Minibinder variants against a DUF924 domain-containing protein

The target is a DUF924 domain-containing protein from Alphaproteobacteria: MCKNLPFNAVLNFWFSEISPKQWWKKDKFFDQLLINRFLNYHILAVENKLINWRSLSKGRLAEIILIDQFSRNIYRNKPEAFKYDYLALELARDLLFLGLHEKLNKFEKVFAFMPFMHSENINDQIISLNLFGELNLIENFRSALKHFIIIRKFNRFPHRNKILNRISTVEEINFLKSTGNSF

Starting binder: STRVMLALYQLAKGFVRAVRAIFSRKYAARGGGEGAEDDEEMFAELKEVMDYIDEKEKEAKEELAK

The two are predicted to dock like this:
């Protein structure tokens, strides 16, 4: 029925055209591919101009991916990588409130729920633990645990401090040295 | 609300316990040899999270008892 919906371009790319290894890999050629192909969709998403995608679970998922995931590829090492997290989080909260996540498969849910794991708010991190716990994917749950622990300790993600021009505390500097780098 | 947060703490604690149980069985099956450092890190992470949740659960129960 909805064969030619424009959000399918995002979903087919993310879940079918690329391998899952690309999801978590830092790769500047992949970043450029995303810019060349999806920058216009990303801009529409962060400008709140894709409201008509929200009638379907997969449309909302595509919008969340455009904001939460594609910001990190498009704006790597720039503040804009995180600037729109609040929009993705609002979309994810609405997805849960409306029960629309129930129509998503396991791997689609990983990305629908990711805005909670990326939040610097401890209550969102508790929600993240519950969402990824119920998902029953051990590596994603361990990632949720690690994010939770960091927010519990610092109330923010120290690896973002330099990018966001936030002065790190001594404790955060020591943390960054002992763990090497960001997640 | 406090009651909603209490429910979230209790559910999260259940998931942490379940993961700990699964990981403990894997560790026992390997005999605690290769991968022991990763196992120790995981157990430390699970303990840290459990301790926090226990504290918050206690606080929420005390608040609701008022």
């Amino acid at each position: 029925m909805c064969k030619n919906l424009p959000f399918n371009a995002v979903l087919n790319f993310w879940f079918s055209e690329i391998s899952p290894k690309q999801w978590w890999k830092k790769d500047k050629f992949f970043d450029q591919l995303l810019i060349n192909r999806f920058l216009n969709y990303h801009i529409l998403a962060v400008e709140n101009k894709l409201i008509n995608w929200r009638s379907l679970s997969k449309g909302r998922l595509a919008e969340i991916i455009l904001i939460d995931q594609f910001s990190r590829n498009i704006y790597r090492n720039k503040p804009e990588a995180f600037k729109y997290d609040y929009l993705a989080l609002e979309l994810a909260r609405d997805l849960l409130f409306l029960g629309l996540h129930e129509k998503l498969n396991k791997f689609e849910k990983v990305f629908a729920f990711m805005p909670f794991m990326h939040s610097e708010n401890i209550n969102d991190q508790i929600i993240s633990l519950n969402l990824f716990g119920e998902l029953n994917l051990i590596e994603n749950f361990r990632s949720a645990l690690k994010h939770f622990i960091i927010i519990r300790k610092f109330n923010r993600f120290p690896h973002r401090n330099k990018i966001l021009n936030r002065i790190s505390t001594v404790e955060e500097i020591n943390f960054l040295k002992s763990t090497g780098n960001s997640f | 609300s406090t009651r909603v947060m209490l429910a979230l703490y209790q559910l999260a604690k259940g998931f942490v316990r379940a993961v700990r149980a699964i990981f403990s069985r894997k560790y026992a099956a390997r005999g605690g040899g290769e991968g022991a450092e990763d196992d120790e890190e995981m157990f430390a992470e699970l303990k840290e999270v459990m301790d926090y949740i226990d504290e918050k659960e206690k606080e929420a129960k005390e608040e609701l008892a008022k």

Every structure and binding outcome here is a computational prediction, and none has been measured in an assay.

1. Q: In the starting binder, our first reference, V16 on helix 1 lightly touches target F141 and L145. What does V16N do? A: Predicted affinity decreases. N16 finds no stable partner, binder L8 and A12 lose their backbone hydrogen bonds to target N130, and binder V19 leaves target I138. A polar amide probably suits this hydrophobic spot poorly, so valine stays.

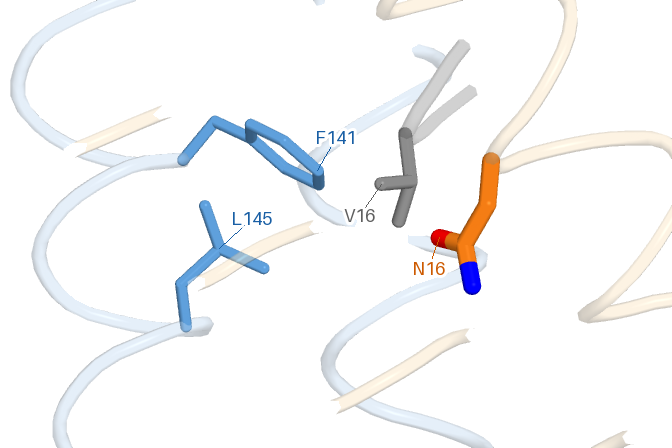
V16N beside target F141 and L145, with the old side chain gray, the new one orange and target residues blue. In every panel, a dashed line is a polar contact in that particular model; only those that persist from model to model count as bonds in the text.

2. Q: Binder F15, on helix 1, rests against target N130, G133, E134 and F141. What happens with F15Y? A: Predicted affinity is about the same, and the reference stands. Tyrosine meets the same residues, suggesting that its extra hydroxyl fits but adds little.

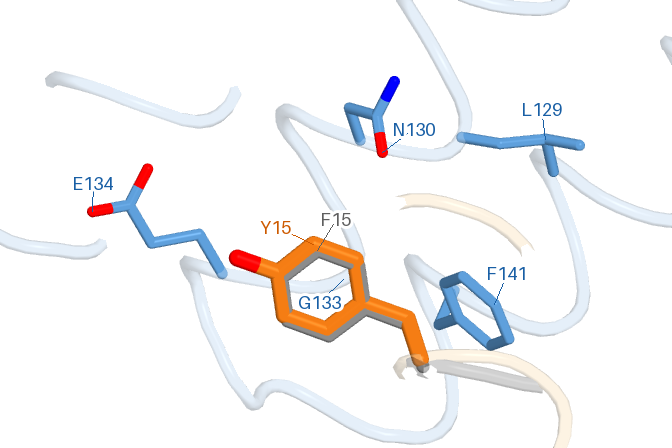
F15Y among target L129, N130, G133, E134 and F141.

3. Q: On helix 2, binder E48 lies against target I149. How does E48W fare? A: The design is predicted to bind worse and is dropped. Tryptophan reaches target I149, R152 and K153, but binder D38, E41 and M42 lose contact with target R142, which binder F23 now touches. Accommodating the bulky ring may cost more at R142 than it gains locally.

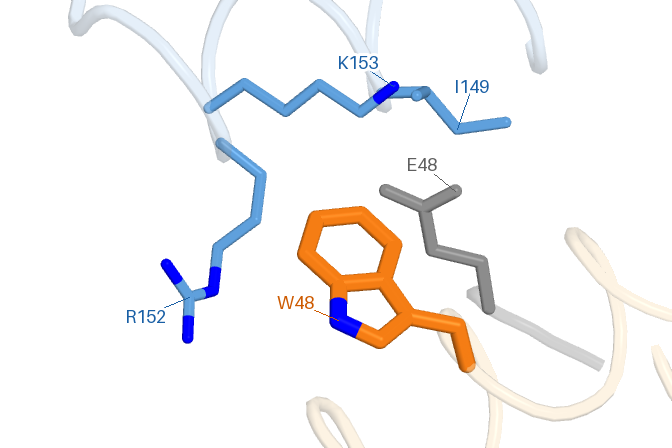
E48W near target I149, R152 and K153.

4. Q: Binder V16 grazes target F141 and L145, while E45 on helix 2 forms a salt bridge with target R142 and touches K146 and I149. What about V16S/E45S? A: Predicted affinity decreases sharply, and neither mutation is kept. The binder shifts, with S16 hydrogen bonding to the backbone of target G133 and S45 only brushing L145 and I149. The salt bridges to target R142 disappear, as does binder V19's contact with I138. Lost hydrophobicity and lost charge could both contribute.

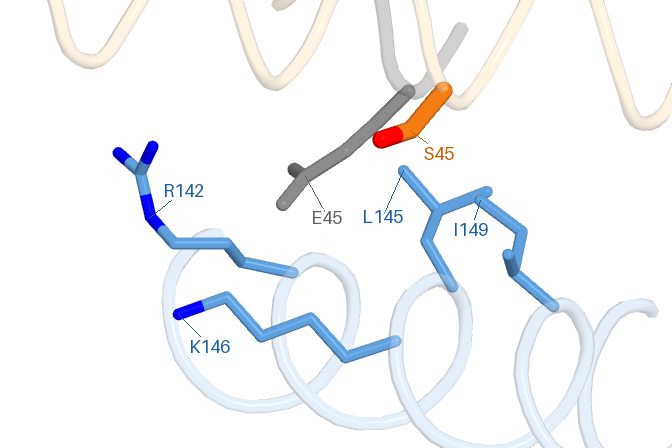
E45S with target R142, L145, K146 and I149.

5. Q: What if F15H replaces the binder's phenyl ring beside target N130, G133, E134 and F141? A: Predicted affinity increases, and this design becomes the reference. Histidine has the same neighbors, so the contacts alone do not explain the gain. Its smaller, polar ring may better match this partly polar surface.

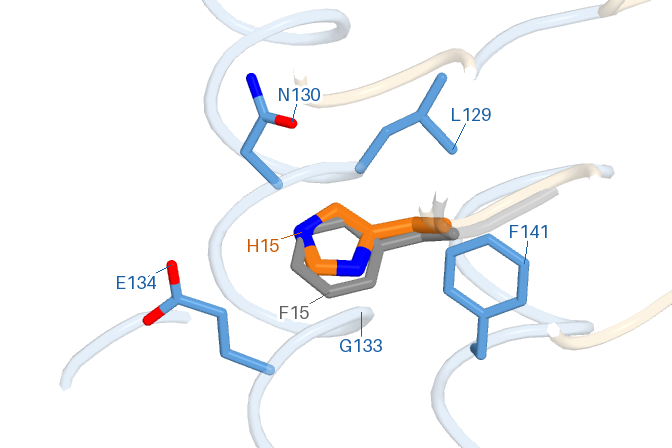
F15H among target L129, N130, G133, E134 and F141.

6. Q: Binder L11 on helix 1 skims target N130, and I53 on helix 2 just reaches target I126 and L129. What does L11Q/I53L do? A: The pair is predicted to bind better and joins the reference. Q11 rests against target N130 and hydrogen bonds to E134, while L53 only grazes I126. Binder H15 also gains a hydrogen bond to E134, and binder E41 and E45 form salt bridges with target K146. The added polar contacts are a plausible cause, though neither mutation is tested alone.

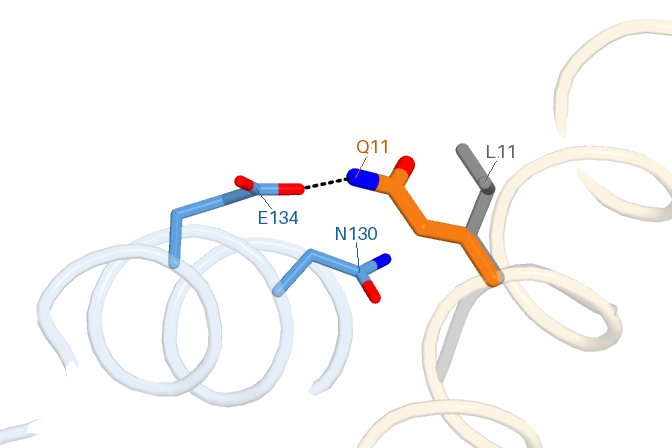
L11Q beside target N130 and E134.

7. Q: On helix 2, binder D38 holds target R142 through a salt bridge and a backbone hydrogen bond, and E48 touches target I149. How does D38G/E48T compare? A: Predicted affinity hardly changes, so the reference stays. G38 retains the backbone bond and T48 still meets I149. The lost charge may be tolerable because other binder acids lie near R142.

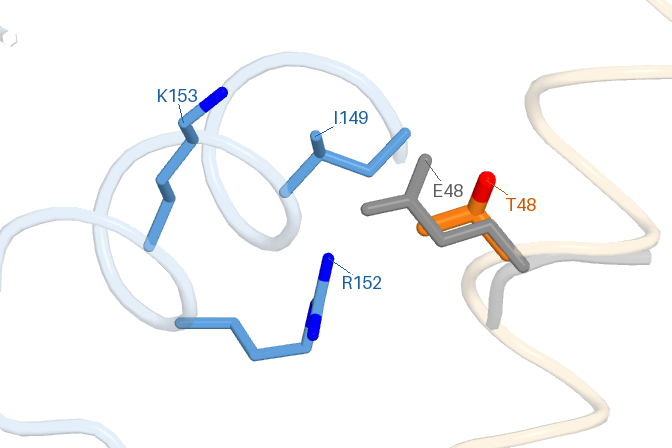
E48T near target I149, R152 and K153.

8. Q: Binder V16 brushes target F141 and L145, and Y52 on helix 2 leans on target F148 and R152. What follows from V16N/Y52F? A: The design is predicted to bind much worse and is set aside. The binder sits differently: F52 adds contacts with target I122 and I126, and binder I22 and L46 reach F141, but M5, L8 and Y9 lose their respective links to target N123, N130 and I126. V16N is a likely contributor, given design 1, while the role of Y52F is unresolved.

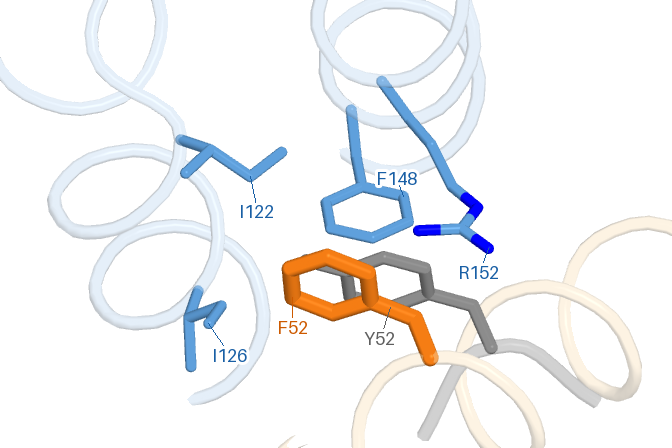
Y52F with target I122, I126, F148 and R152.

9. Q: On helix 2, binder E41 forms salt bridges with target R142 and K146, and M42 lies along R142. What is the effect of E41H/M42L? A: Predicted affinity stays roughly level, leaving the reference in place. L42 still meets R142, H41 only grazes K146, and binder E45 loses its bridge to R142. Apparently this charged network need not be complete.

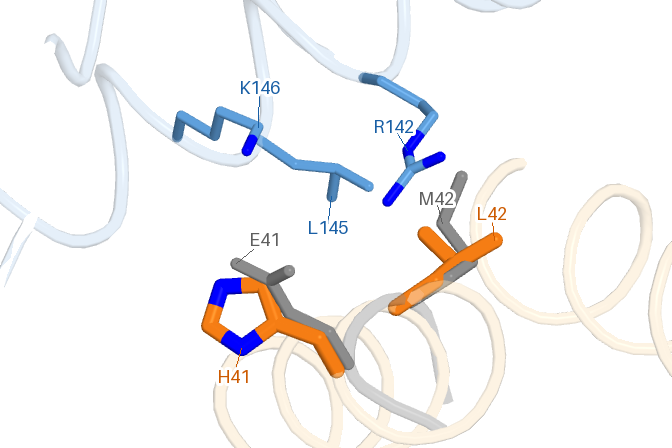
M42L and E41H near target R142, L145 and K146.

10. Q: Binder H15 touches target N130, G133 and F141 and hydrogen bonds to E134, while E41 pairs with target R142 and K146. What does H15M/E41K do? A: Predicted affinity decreases, and the reference holds. M15 loses the N130 contact and the hydrogen bond, K41 has no lasting partner, and binder E45 loses its bridge to K146. Methionine cannot replace histidine as a hydrogen bond donor, and lysine may be repelled by the basic patch, so either could be responsible.

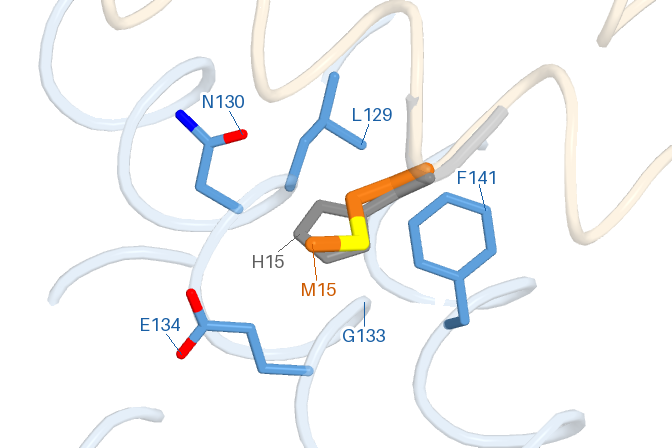
H15M among target L129, N130, G133, E134 and F141.

11. Q: Binder V19, on helix 1, sits against target I138 and F141. What happens when V19A shortens it? A: The design is predicted to bind about as well, and valine stays. A19 keeps the F141 contact, and binder I22 picks up I138, perhaps compensating. Binder H15's hydrogen bond to target E134 and E41's bridge to target K146 vanish at no clear net cost.

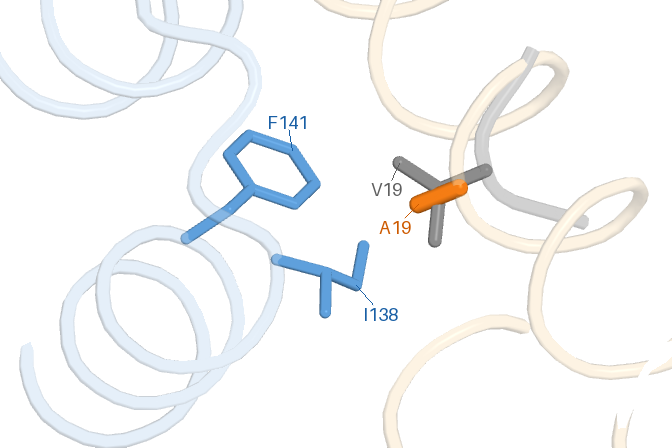
V19A beside target I138 and F141.

12. Q: Binder Q11 contacts target N130 and hydrogen bonds to E134. How does Q11T fare? A: There is little change in predicted affinity, so glutamine remains. T11 hydrogen bonds to N130 instead, and binder M5 gains contact with target I126. One polar interaction seems able to stand in for another.

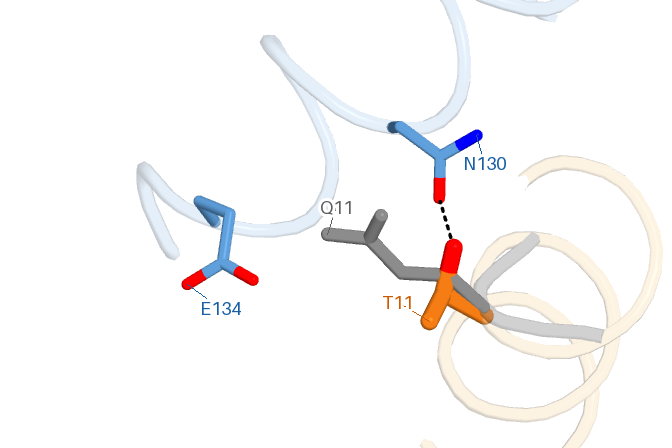
Q11T beside target N130 and E134.

13. Q: Binder E41 pairs with target R142 and K146, and L53 skims target I126. What about E41W/L53V? A: This design is predicted to bind worse and is not kept. W41 only brushes R142, V53 still skims I126, and binder E45 loses its bridge to K146. Since design 9 tolerates losing the acid at 41, tryptophan's bulk or valine's weaker preference for helices may matter more than charge.

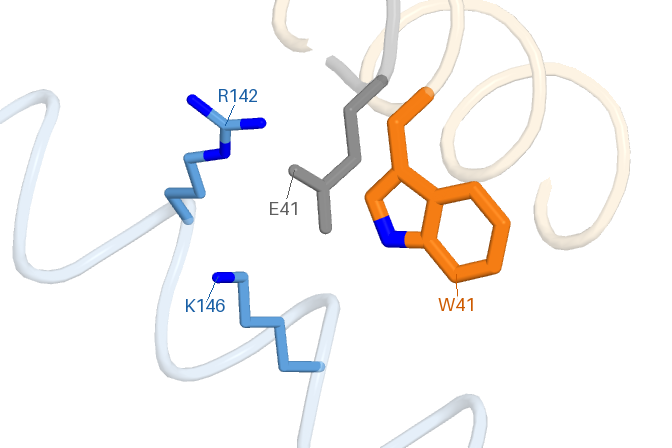
E41W near target R142 and K146.

14. Q: Binder D38 makes a salt bridge and a backbone hydrogen bond with target R142. What does lengthening it with D38E do? A: Predicted affinity is essentially unchanged, as is the reference. E38 keeps the salt bridge without the backbone bond, suggesting that either acid can serve the flexible arginine.

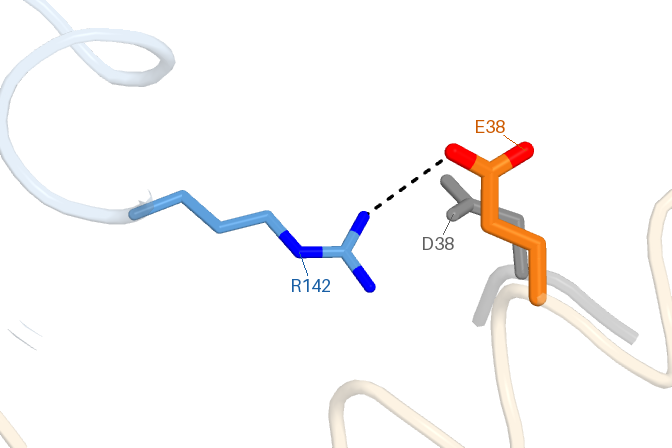
D38E beside target R142.

15. Q: Binder E45 forms salt bridges with target R142 and K146 and lies against K146 and I149. How does E45D compare? A: It is predicted to bind similarly, and glutamate stays. The shorter D45 lets go of R142 but keeps the K146 bridge and the I149 contact, which appear to suffice.

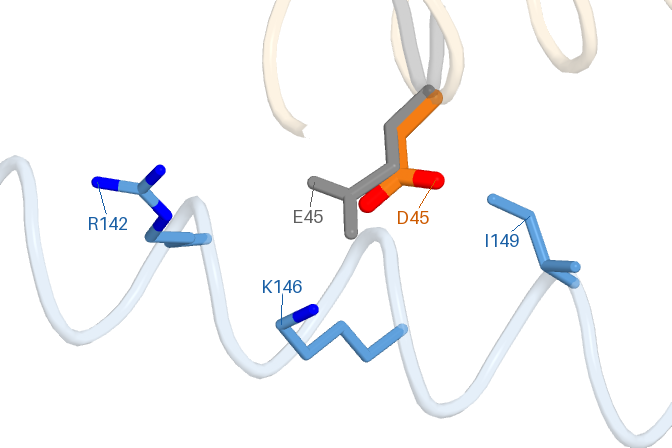
E45D with target R142, K146 and I149.

16. Q: Binder F23, on helix 1, rests on target I138. What happens with F23V? A: Predicted affinity increases, making this the new reference. V23 only grazes I138, binder E48 gains a salt bridge to target K153, and binder E41 and E45 lose theirs to K146. The smaller side chain may let the helices settle more comfortably, but the contacts offer no clear explanation.

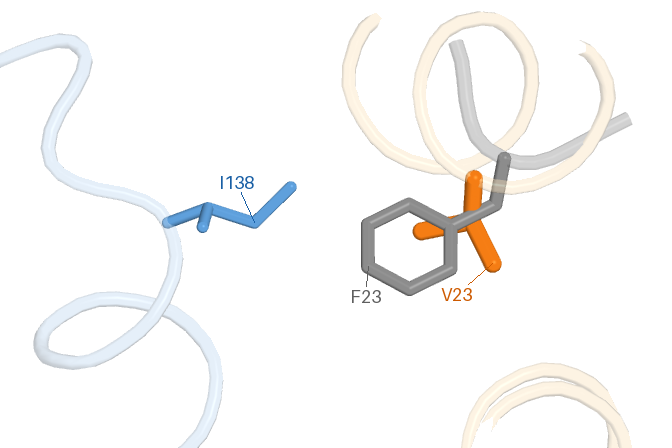
F23V beside target I138.

The best design overall is design 16, which carries L11Q/F15H/F23V/I53L. It is predicted to bind much better than the starting binder, and its interface is modelled with confidence.

Final binder: STRVMLALYQQAKGHVRAVRAIVSRKYAARGGGEGAEDDEEMFAELKEVMDYLDEKEKEAKEELAK

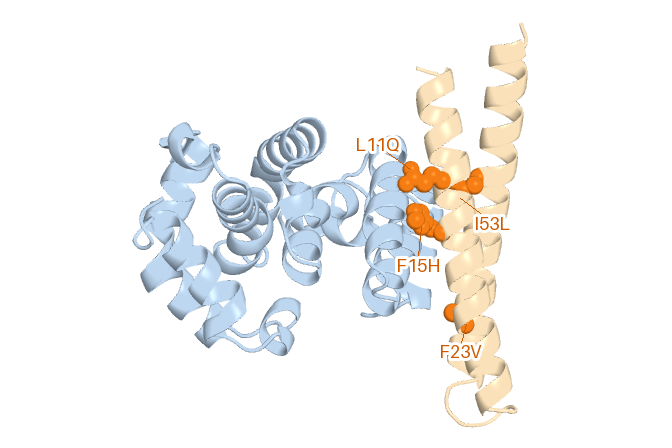
The final complex, with the target pale blue, the binder pale orange and side chains that differ from the start as orange spheres.

On binder helix 1, the predictions favor polar side chains facing target N130 and E134: histidine at 15, and glutamine or threonine at 11. The backbones of binder L8 and A12 also hold N130. Around these sit hydrophobic contacts, with binder Y9 on target I126, V19 on I138 and F141, and I22 on I138. Valine is favored at 16 despite its light contact, and it outranks phenylalanine at 23.

On helix 2, the favored design presents acids at 38, 41, 45 and 48 to target R142, K146, R152 and K153, although individual salt bridges appear dispensable. Binder L46, V49 and Y52 cover the hydrophobic strip of target L145, F148 and I149.

The predictions argue against asparagine at binder position 16 and tryptophan at 48. Serine at 16 or 45, methionine at 15, lysine or tryptophan at 41, phenylalanine at 52 and valine at 53 appear only in pairs with lower predicted affinity, so the case against each is less certain.